# Designing a nanobody against a polymerase nucleotidyl transferase domain

The target is a polymerase nucleotidyl transferase domain-containing protein from the TACK group of archaea, and the sequence used may be just one domain of it. The binding site spans two helical stretches and nearby loops, mixing nonpolar and charged side chains.

Target sequence: MEDAEIIRRRLRAREEAIRRVRSFAESLRGRYAVVLVGSYARGDFNVWSDVDVVVVGDFAGNPLERLKGIDAPPGFEIIPLTPAELVERALKRDPLALEVLSTGVVVRDDFGLVERLKALGFRR

Starting nanobody: EVQLVESGGGLVQAGGSLRLFCAASGFTFSSYAMAWLRQAPGKRREWVALIKTDGTIYYADSVKDRFTISRDNAKNTVSLQMNSLKPEDTAIYFCARLDEYLEILWGQGTQVTVSS

The predicted pose of the binder on its target:
Amino acid sequence: MEDAEIIRRRLRAREEAIRRVRSFAESLRGRYAVVLVGSYARGDFNVWSDVDVVVVGDFAGNPLERLKGIDAPPGFEIIPLTPAELVERALKRDPLALEVLSTGVVVRDDFGLVERLKALGFRR
Amino acid sequence: EVQLVESGGGLVQAGGSLRLFCAASGFTFSSYAMAWLRQAPGKRREWVALIKTDGTIYYADSVKDRFTISRDNAKNTVSLQMNSLKPEDTAIYFCARLDEYLEILWGQGTQVTVSS
Repeated sequence: MEDAEIIRRRLRAREEAIRRVRSFAESLRGRYAVVLVGSYARGDFNVWSDVDVVVVGDFAGNPLERLKGIDAPPGFEIIPLTPAELVERALKRDPLALEVLSTGVVVRDDFGLVERLKALGFRR
Repeated sequence: EVQLVESGGGLVQAGGSLRLFCAASGFTFSSYAMAWLRQAPGKRREWVALIKTDGTIYYADSVKDRFTISRDNAKNTVSLQMNSLKPEDTAIYFCARLDEYLEILWGQGTQVTVSS
């Protein structure tokens, strides 16, 4: 039916976004966690939506300096955090950390960090 | 060997207080964040309170203003003062050592039972 086709198209679009994020995550050299967040993770995206990606790494420097070392595909918005920063945000119940722990799609986690945060009972 | 040994658990009436203690050995205590977690019957283990090496403290919303975490780096101990206890605080309480990646070492736990 037409409703079923709309749903299939949205599911395929979301799956493509996840594939692009996974491919991007595989390209990163070093130790990282990579989590799709935002509207693509939730499934409420539109044609104008960015692909929001949290990249957790052992970064030095401020967020702008961190981004210089990341070659992101067009349409991606990268949010570069250190492991300590993600933990701190989770302890403060920051909305971004709560997204990582709830609707976020974890495509890579070299630290095991997201699983441990979930296991410790951090909540939205 | 690295060890965390909890004590101070027991049975207490609702509204009462208990103080838990954790004795740490076998590592440089002052270099690690320390925490208390708990596991109620049939539930997943959840964090309760955390104290960082710099003295910064965090509490889970469910215990905020009722529980107080503290550490004594000279004695290698961490404590949890629990006031205004409720039946839903009934759980096994675990002392935990954490690093910046949340790799966790925990003890065997101490039982806290709060009766109505």

All structures and outcomes here come from prediction rather than measurement, so real binding may differ. Residues are numbered sequentially along each chain, not by an antibody scheme. Each candidate makes its substitutions in the best design so far and is compared with it.

## Isoleucine 104 to phenylalanine

Problem: Is the isoleucine 104 to phenylalanine candidate predicted to bind less well than the starting design?

Solution: No, about as well. In the binder's CDR3 loop, either side chain rests against target Leu120, so the larger ring appears to add little. Binder Glu100 also moves against target Ala84. The starting design stays.

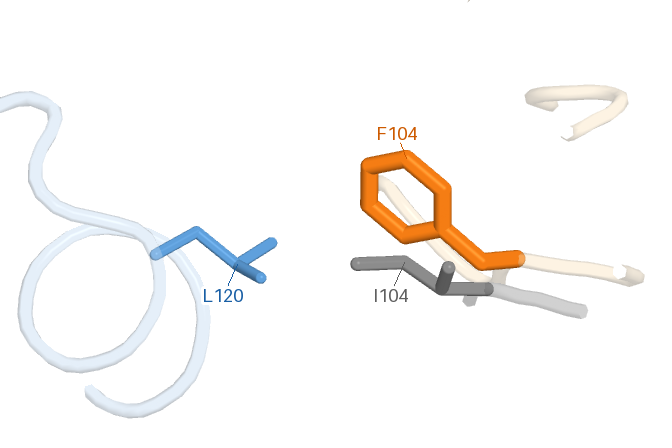
Isoleucine 104 to phenylalanine beside target Leu120, with the old side chain gray, the new one orange and target residues blue. The close-ups each come from a single predicted structure, whose polar contacts are dashed; some don't hold up in repeat predictions, and the text doesn't count them.

## Glutamate 100 to glycine, leucine 102 to alanine

Problem: Rate the predicted effect on binding of glutamate 100 to glycine with leucine 102 to alanine.

Solution: Very harmful, most likely. In CDR3, Glu100 only grazes target Pro83, Ala84 and Val87, whereas Leu102 nestles among target Val87, Leu113, Arg116 and Leu117. The candidate has no reliable pose. Alanine may leave that pocket underfilled and glycine may loosen the loop, but their effects cannot be separated.

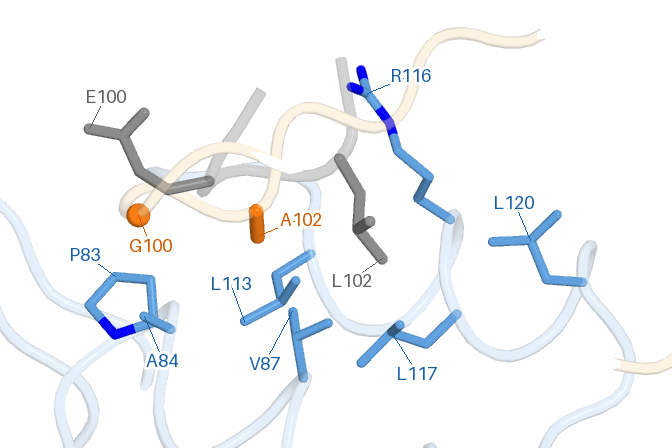
Leucine 102 to alanine and glutamate 100 to glycine, with target Ala84, Val87, Leu113 and Leu117.

## Leucine 102 to tyrosine, glutamate 103 to glutamine

Problem: Classify leucine 102 to tyrosine with glutamate 103 to glutamine as affinity-enhancing, affinity-reducing or neutral in prediction.

Solution: Strongly affinity-reducing, as modelled. No convincing complex emerges. Tyrosine brings a hydroxyl to Leu102's largely nonpolar pocket, while glutamine removes a CDR3 negative charge lying just within reach of target Arg31 and Arg116. Either could be costly.

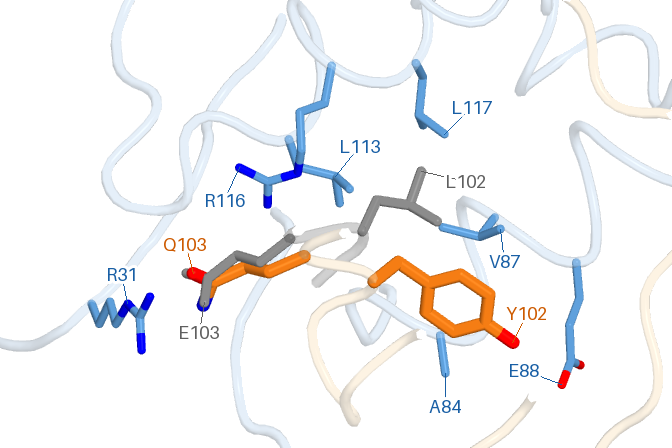
Leucine 102 to tyrosine and glutamate 103 to glutamine, with target Arg31, Val87, Leu113 and Arg116.

## Tyrosine 101 to histidine, leucine 102 to isoleucine

Problem: Are tyrosine 101 to histidine and leucine 102 to isoleucine together expected to strengthen the binder's hold?

Solution: No, predicted binding gets much weaker. Tyr101, in CDR3, hydrogen-bonds to target Asp58 and lies against target Pro83 and Phe111. Histidine may be too short to reach Asp58, and isoleucine's branch near the backbone may fit Leu102's pocket poorly. Without a dependable pose, both remain guesses.

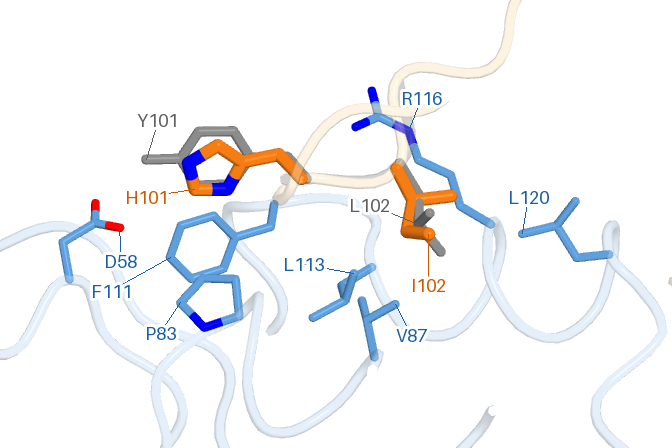
Leucine 102 to isoleucine and tyrosine 101 to histidine, with target Asp58, Pro83, Val87 and Phe111.

## Glutamate 100 to asparagine

Problem: Is the glutamate 100 to asparagine candidate predicted to bind less well than the best design so far?

Solution: Yes, less well. Asparagine sits closer to target Ala84 than glutamate does, but binder Tyr58 loses its packing against target Glu88. Losing the negative charge may matter too, although Glu100 has no salt bridge to give up. The starting design stays.

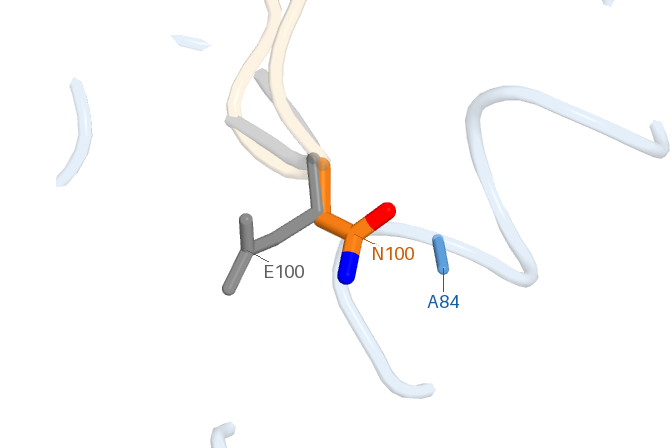
Glutamate 100 to asparagine beside target Ala84.

## Tyrosine 58 to arginine, isoleucine 104 to leucine

Problem: Rate the predicted effect on binding of tyrosine 58 to arginine with isoleucine 104 to leucine.

Solution: Very harmful, most likely. Tyr58, in CDR2, hydrogen-bonds to target Glu88 and leans on both Glu88 and Leu91. Arginine could pair with the glutamate but lacks the aromatic ring, while leucine reshapes position 104's contact with target Leu120. The pose becomes too uncertain to show which matters.

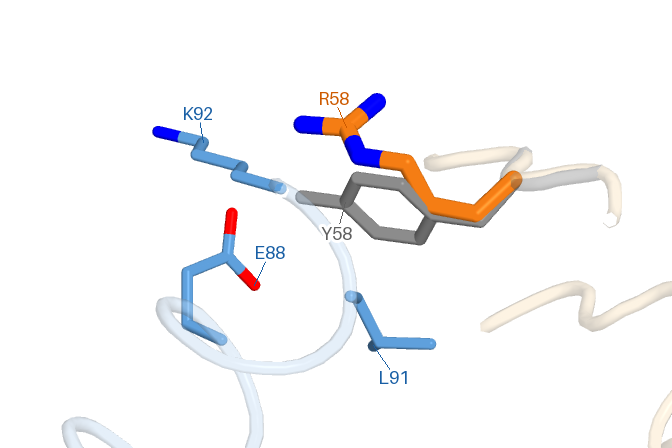
Tyrosine 58 to arginine, overlaid on the earlier pose, with target Glu88, Leu91 and Lys92.

## Tyrosine 58 to valine, leucine 102 to isoleucine

Problem: Classify the predicted affinity effect of tyrosine 58 to valine with leucine 102 to isoleucine.

Solution: Strongly affinity-reducing, as modelled. Valine cannot make Tyr58's hydrogen bond to target Glu88, and isoleucine alters the shape presented to target Val87, Leu113 and Leu117. With two contact points changed and no trustworthy pose, neither can be singled out.

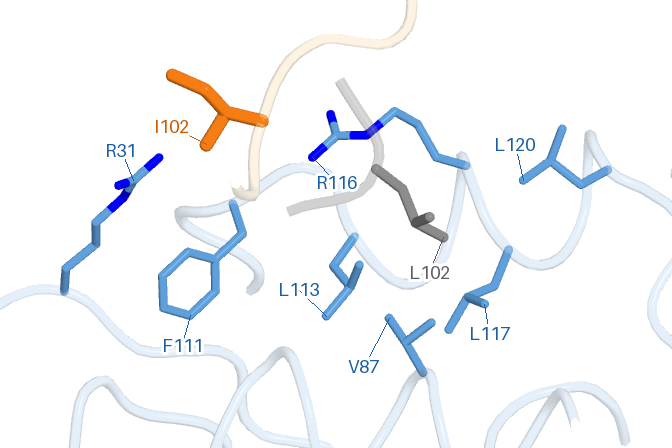
Leucine 102 to isoleucine, overlaid on the earlier pose, with target Val87, Leu113 and Leu117.

## Leucine 50 to proline, glutamate 100 to aspartate

Problem: Are leucine 50 to proline and glutamate 100 to aspartate together expected to strengthen the binder's hold?

Solution: Yes, predicted binding strengthens. Pro50, in CDR2, keeps leucine's contact with target Leu91. Asp100 retains the negative charge on a shorter side chain, settles against target Ala84 and forms a backbone-to-backbone hydrogen bond with it. Binder Tyr58 also reaches target Lys92.

The framework gives some contacts up: binder Leu37 leaves target Leu120, binder Trp47 loses its backbone hydrogen bond to that residue, and binder Asp61 loses its salt bridge to target Arg93. Closer seating of CDR3 may outweigh these losses, though neither substitution can take sole credit. Both are carried forward.

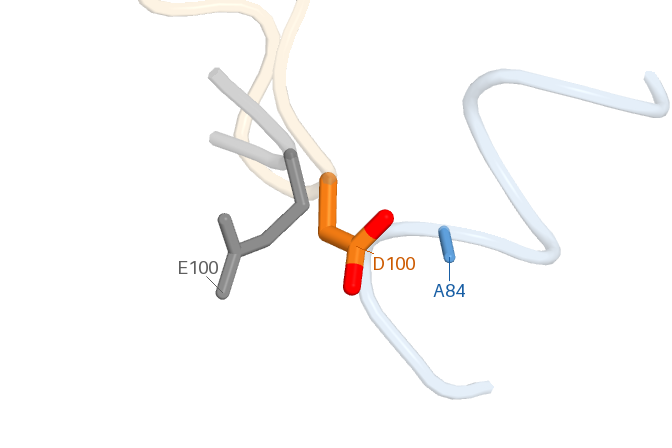
Glutamate 100 to aspartate beside target Ala84.

## Leucine 102 to proline

Problem: Is the leucine 102 to proline candidate predicted to bind less well than the best design so far?

Solution: Yes, far less well. Leu102 now touches target Val87, Leu113, Leu117 and Leu120, and its backbone hydrogen-bonds to target Arg116. Proline yields no credible pose, probably because its small ring cannot fill the pocket and constrains the loop's backbone.

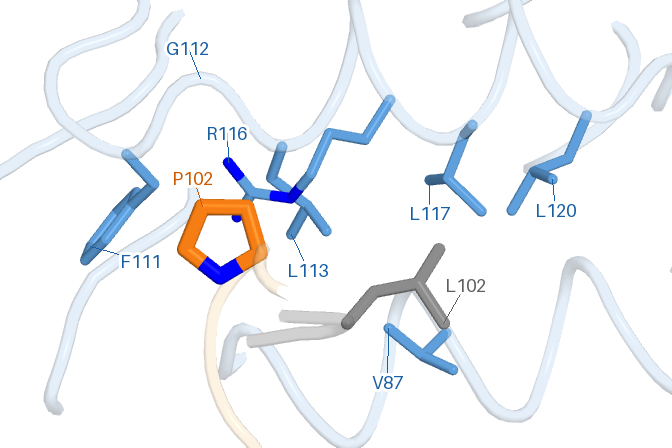
Leucine 102 to proline, overlaid on the earlier pose, with target Val87, Leu113, Arg116 and Leu120.

## Lysine 52 to asparagine, tyrosine 101 to histidine

Problem: Rate the predicted effect on binding of lysine 52 to asparagine with tyrosine 101 to histidine.

Solution: Very harmful, most likely. Lys52, in CDR2, forms a salt bridge with target Glu88, and Tyr101 now hydrogen-bonds to target Arg31 as well as Asp58. The candidate adopts a different pose, with Asn52 against target Ala4 and Ile7 and His101 just brushing target Val47. Removing two polar anchors at once plausibly releases the original site.

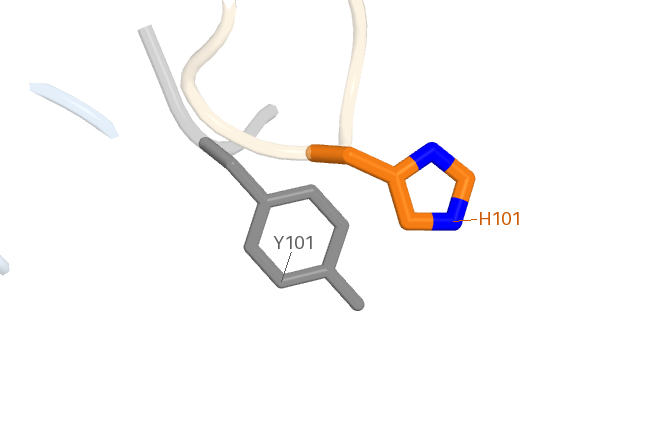
Tyrosine 101 to histidine, with the old binder overlaid on the new pose and no target residue close enough to draw.

## Tyrosine 101 to phenylalanine

Problem: Classify the predicted affinity effect of tyrosine 101 to phenylalanine.

Solution: Strongly affinity-reducing, as modelled. The ring still meets target Pro83 and Phe111, and the backbone still bonds to target Arg116, but the hydrogen bonds to target Arg31 and Asp58 vanish. Binder Asp100 also loses its backbone bond to target Ala84, and new framework contacts with target Gly121 and Arg123 do not compensate. Since only a hydroxyl is removed, that group appears important for seating CDR3.

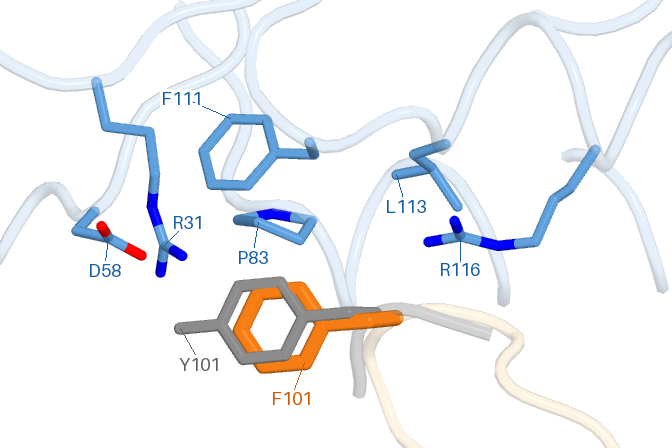
Tyrosine 101 to phenylalanine, with target Arg31, Asp58, Pro83 and Phe111.

## Tyrosine 101 to leucine

Problem: Is tyrosine 101 to leucine expected to strengthen the binder's hold?

Solution: No, predicted binding gets much weaker. Leucine keeps the contact with target Pro83 and the backbone bond to target Arg116, but loses target Arg31, Asp58 and Phe111. Binder Leu102 also slips off target Leu120. As with phenylalanine, a purely nonpolar side chain seems unable to serve this partly charged spot.

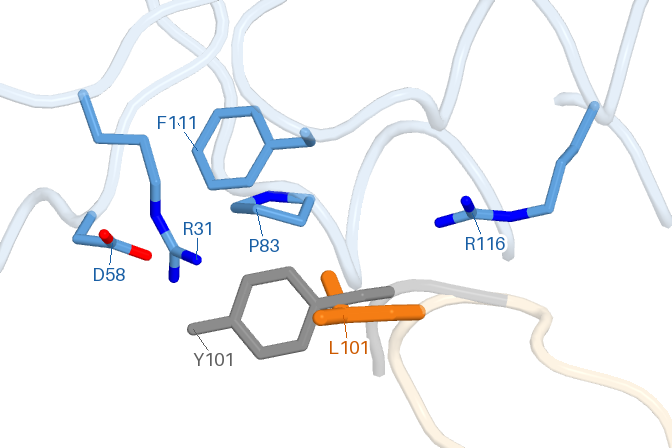
Tyrosine 101 to leucine, with target Arg31, Asp58, Pro83 and Phe111.

## Leucine 102 to phenylalanine

Problem: Is the leucine 102 to phenylalanine candidate predicted to bind less well than the best design so far?

Solution: No, it is predicted to bind better. Phenylalanine keeps target Val87, Leu117 and Leu120 and the backbone bond to target Arg116. It gives up target Leu113 but adds packing against Arg116 and Phe122, while binder Leu37 regains target Leu120. The broad nonpolar ring probably fills the pocket more completely. Phe102 joins Pro50 and Asp100 in the best design so far.

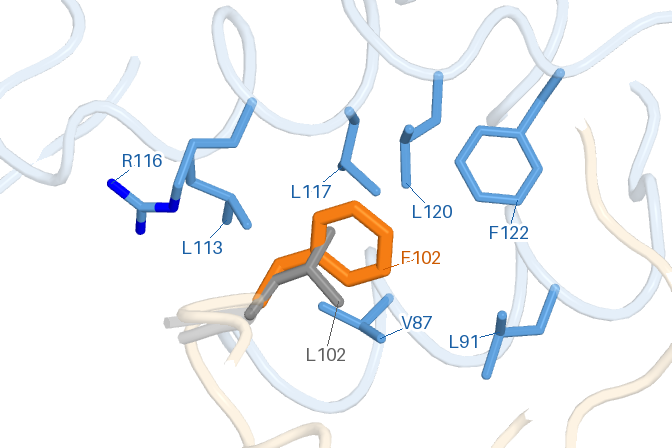
Leucine 102 to phenylalanine, with target Val87, Arg116, Leu117, Leu120 and Phe122.

## Aspartate 100 to lysine

Problem: Rate the predicted effect on binding of aspartate 100 to lysine.

Solution: Very harmful, most likely. Lysine still touches target Ala84, but the backbone hydrogen bond disappears. Together with the asparagine result, this suggests a preference for negative charge here, although no charged partner appears among the contacts to explain it. Asp100 stays.

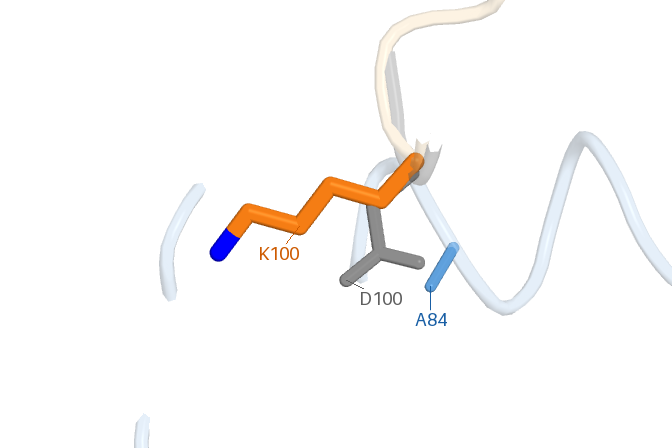
Aspartate 100 to lysine beside target Ala84.

## Isoleucine 104 to leucine

Problem: Classify the predicted affinity effect of isoleucine 104 to leucine.

Solution: Affinity-reducing, as modelled. In the best design so far, Ile104 only skims target Leu120, while leucine makes fuller contact. The contacts therefore do not explain the decline, and a closer touch need not mean a better design. Ile104 stays.

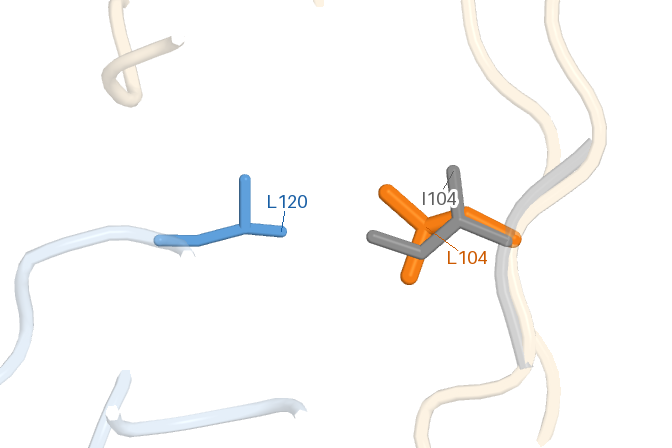
Isoleucine 104 to leucine beside target Leu120.

## Tyrosine 58 to phenylalanine, phenylalanine 102 to tyrosine

Problem: Are tyrosine 58 to phenylalanine and phenylalanine 102 to tyrosine together expected to strengthen the binder's hold?

Solution: No, predicted binding gets much weaker. Position 58 loses the hydroxyl that bonds to target Glu88, while position 102 gains one in the pocket lined by target Val87, Leu117, Leu120 and Phe122. Both changes plausibly mismatch their surroundings, but there is no reliable pose and their costs cannot be separated.

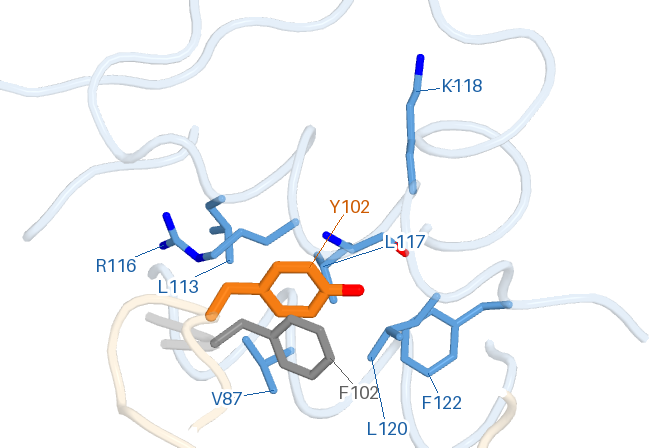
Phenylalanine 102 to tyrosine, overlaid on the earlier pose, with target Val87, Leu117, Leu120 and Phe122.

## Tyrosine 101 to histidine, phenylalanine 102 to leucine

Problem: Is the candidate with tyrosine 101 to histidine and phenylalanine 102 to leucine predicted to bind less well than the best design so far?

Solution: Yes, far less well. His101 keeps target Pro83 and Phe111 but loses the hydrogen bond to target Asp58. Leu102 regains target Leu113 but no longer packs against Arg116, Leu120 or Phe122. Leucine has already fared worse than phenylalanine here, and the missing hydrogen bond probably adds to the cost.

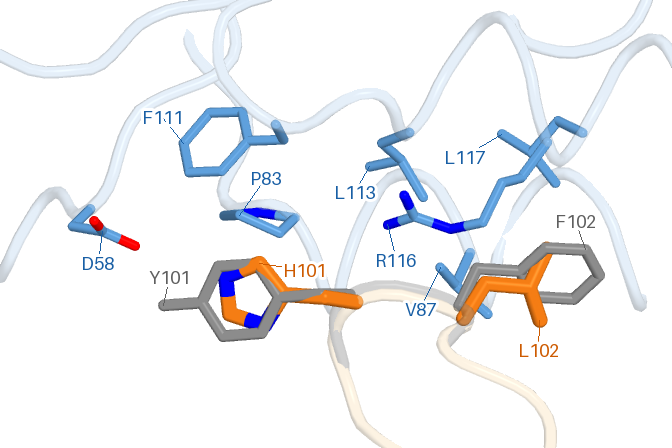
Phenylalanine 102 to leucine and tyrosine 101 to histidine, with target Asp58, Pro83, Val87 and Phe111.

## Tyrosine 58 to tryptophan, tyrosine 101 to tryptophan

Problem: Rate the predicted effect on binding of tyrosine 58 to tryptophan with tyrosine 101 to tryptophan.

Solution: Very harmful, most likely. The two tyrosines hydrogen-bond to target Glu88 and Asp58, respectively. Tryptophan is bulkier and places its hydrogen-bond donor differently, so it may fit poorly at either position. No dependable pose emerges to tell which.

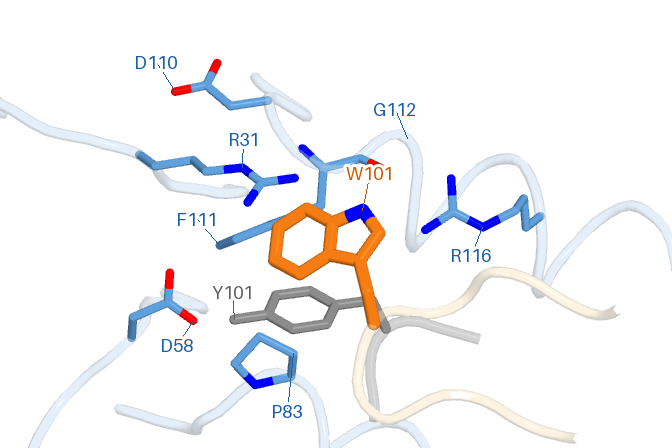
Tyrosine 101 to tryptophan, overlaid on the earlier pose, with target Arg31, Asp58, Pro83 and Phe111.

## The final design

The best design overall carries leucine 50 to proline, glutamate 100 to aspartate and leucine 102 to phenylalanine. It is predicted to bind far better than the starting nanobody, and its interface is modelled with confidence.

Final nanobody: EVQLVESGGGLVQAGGSLRLFCAASGFTFSSYAMAWLRQAPGKRREWVAPIKTDGTIYYADSVKDRFTISRDNAKNTVSLQMNSLKPEDTAIYFCARLDDYFEILWGQGTQVTVSS

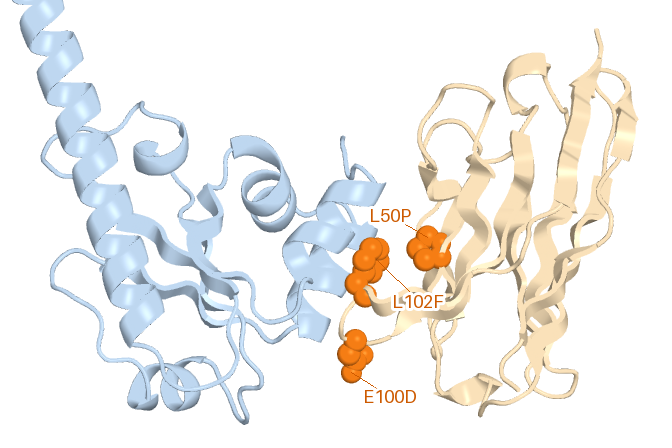
The final complex, with the target pale blue, the binder pale orange and the side chains that differ from the start as orange spheres.

## What this target wants from a binder

The predictions favor an interface built around three adjacent CDR3 residues. Position 102 does best with a large nonpolar ring, phenylalanine, among target Val87, Leu117, Leu120 and Phe122. Position 101 favors tyrosine, whose ring meets target Pro83 and Phe111 while its hydroxyl reaches target Asp58. Position 100 appears to favor an acidic residue, with aspartate's backbone bonded to target Ala84, though that gain comes only alongside Pro50.

In CDR2, the favored design pairs Lys52 and Tyr58 with target Glu88 and sets Pro50 against target Leu91; none of these positions is tested alone. Framework Leu37, Trp47 and Trp106 provide nonpolar cover for target Leu120.

The predictions argue against phenylalanine or leucine at binder position 101, proline at 102, asparagine or lysine at 100, and leucine at 104. Alanine, isoleucine and tyrosine at 102, histidine and tryptophan at 101, and replacements for Lys52 or Tyr58 also look risky, but that evidence comes only from paired substitutions.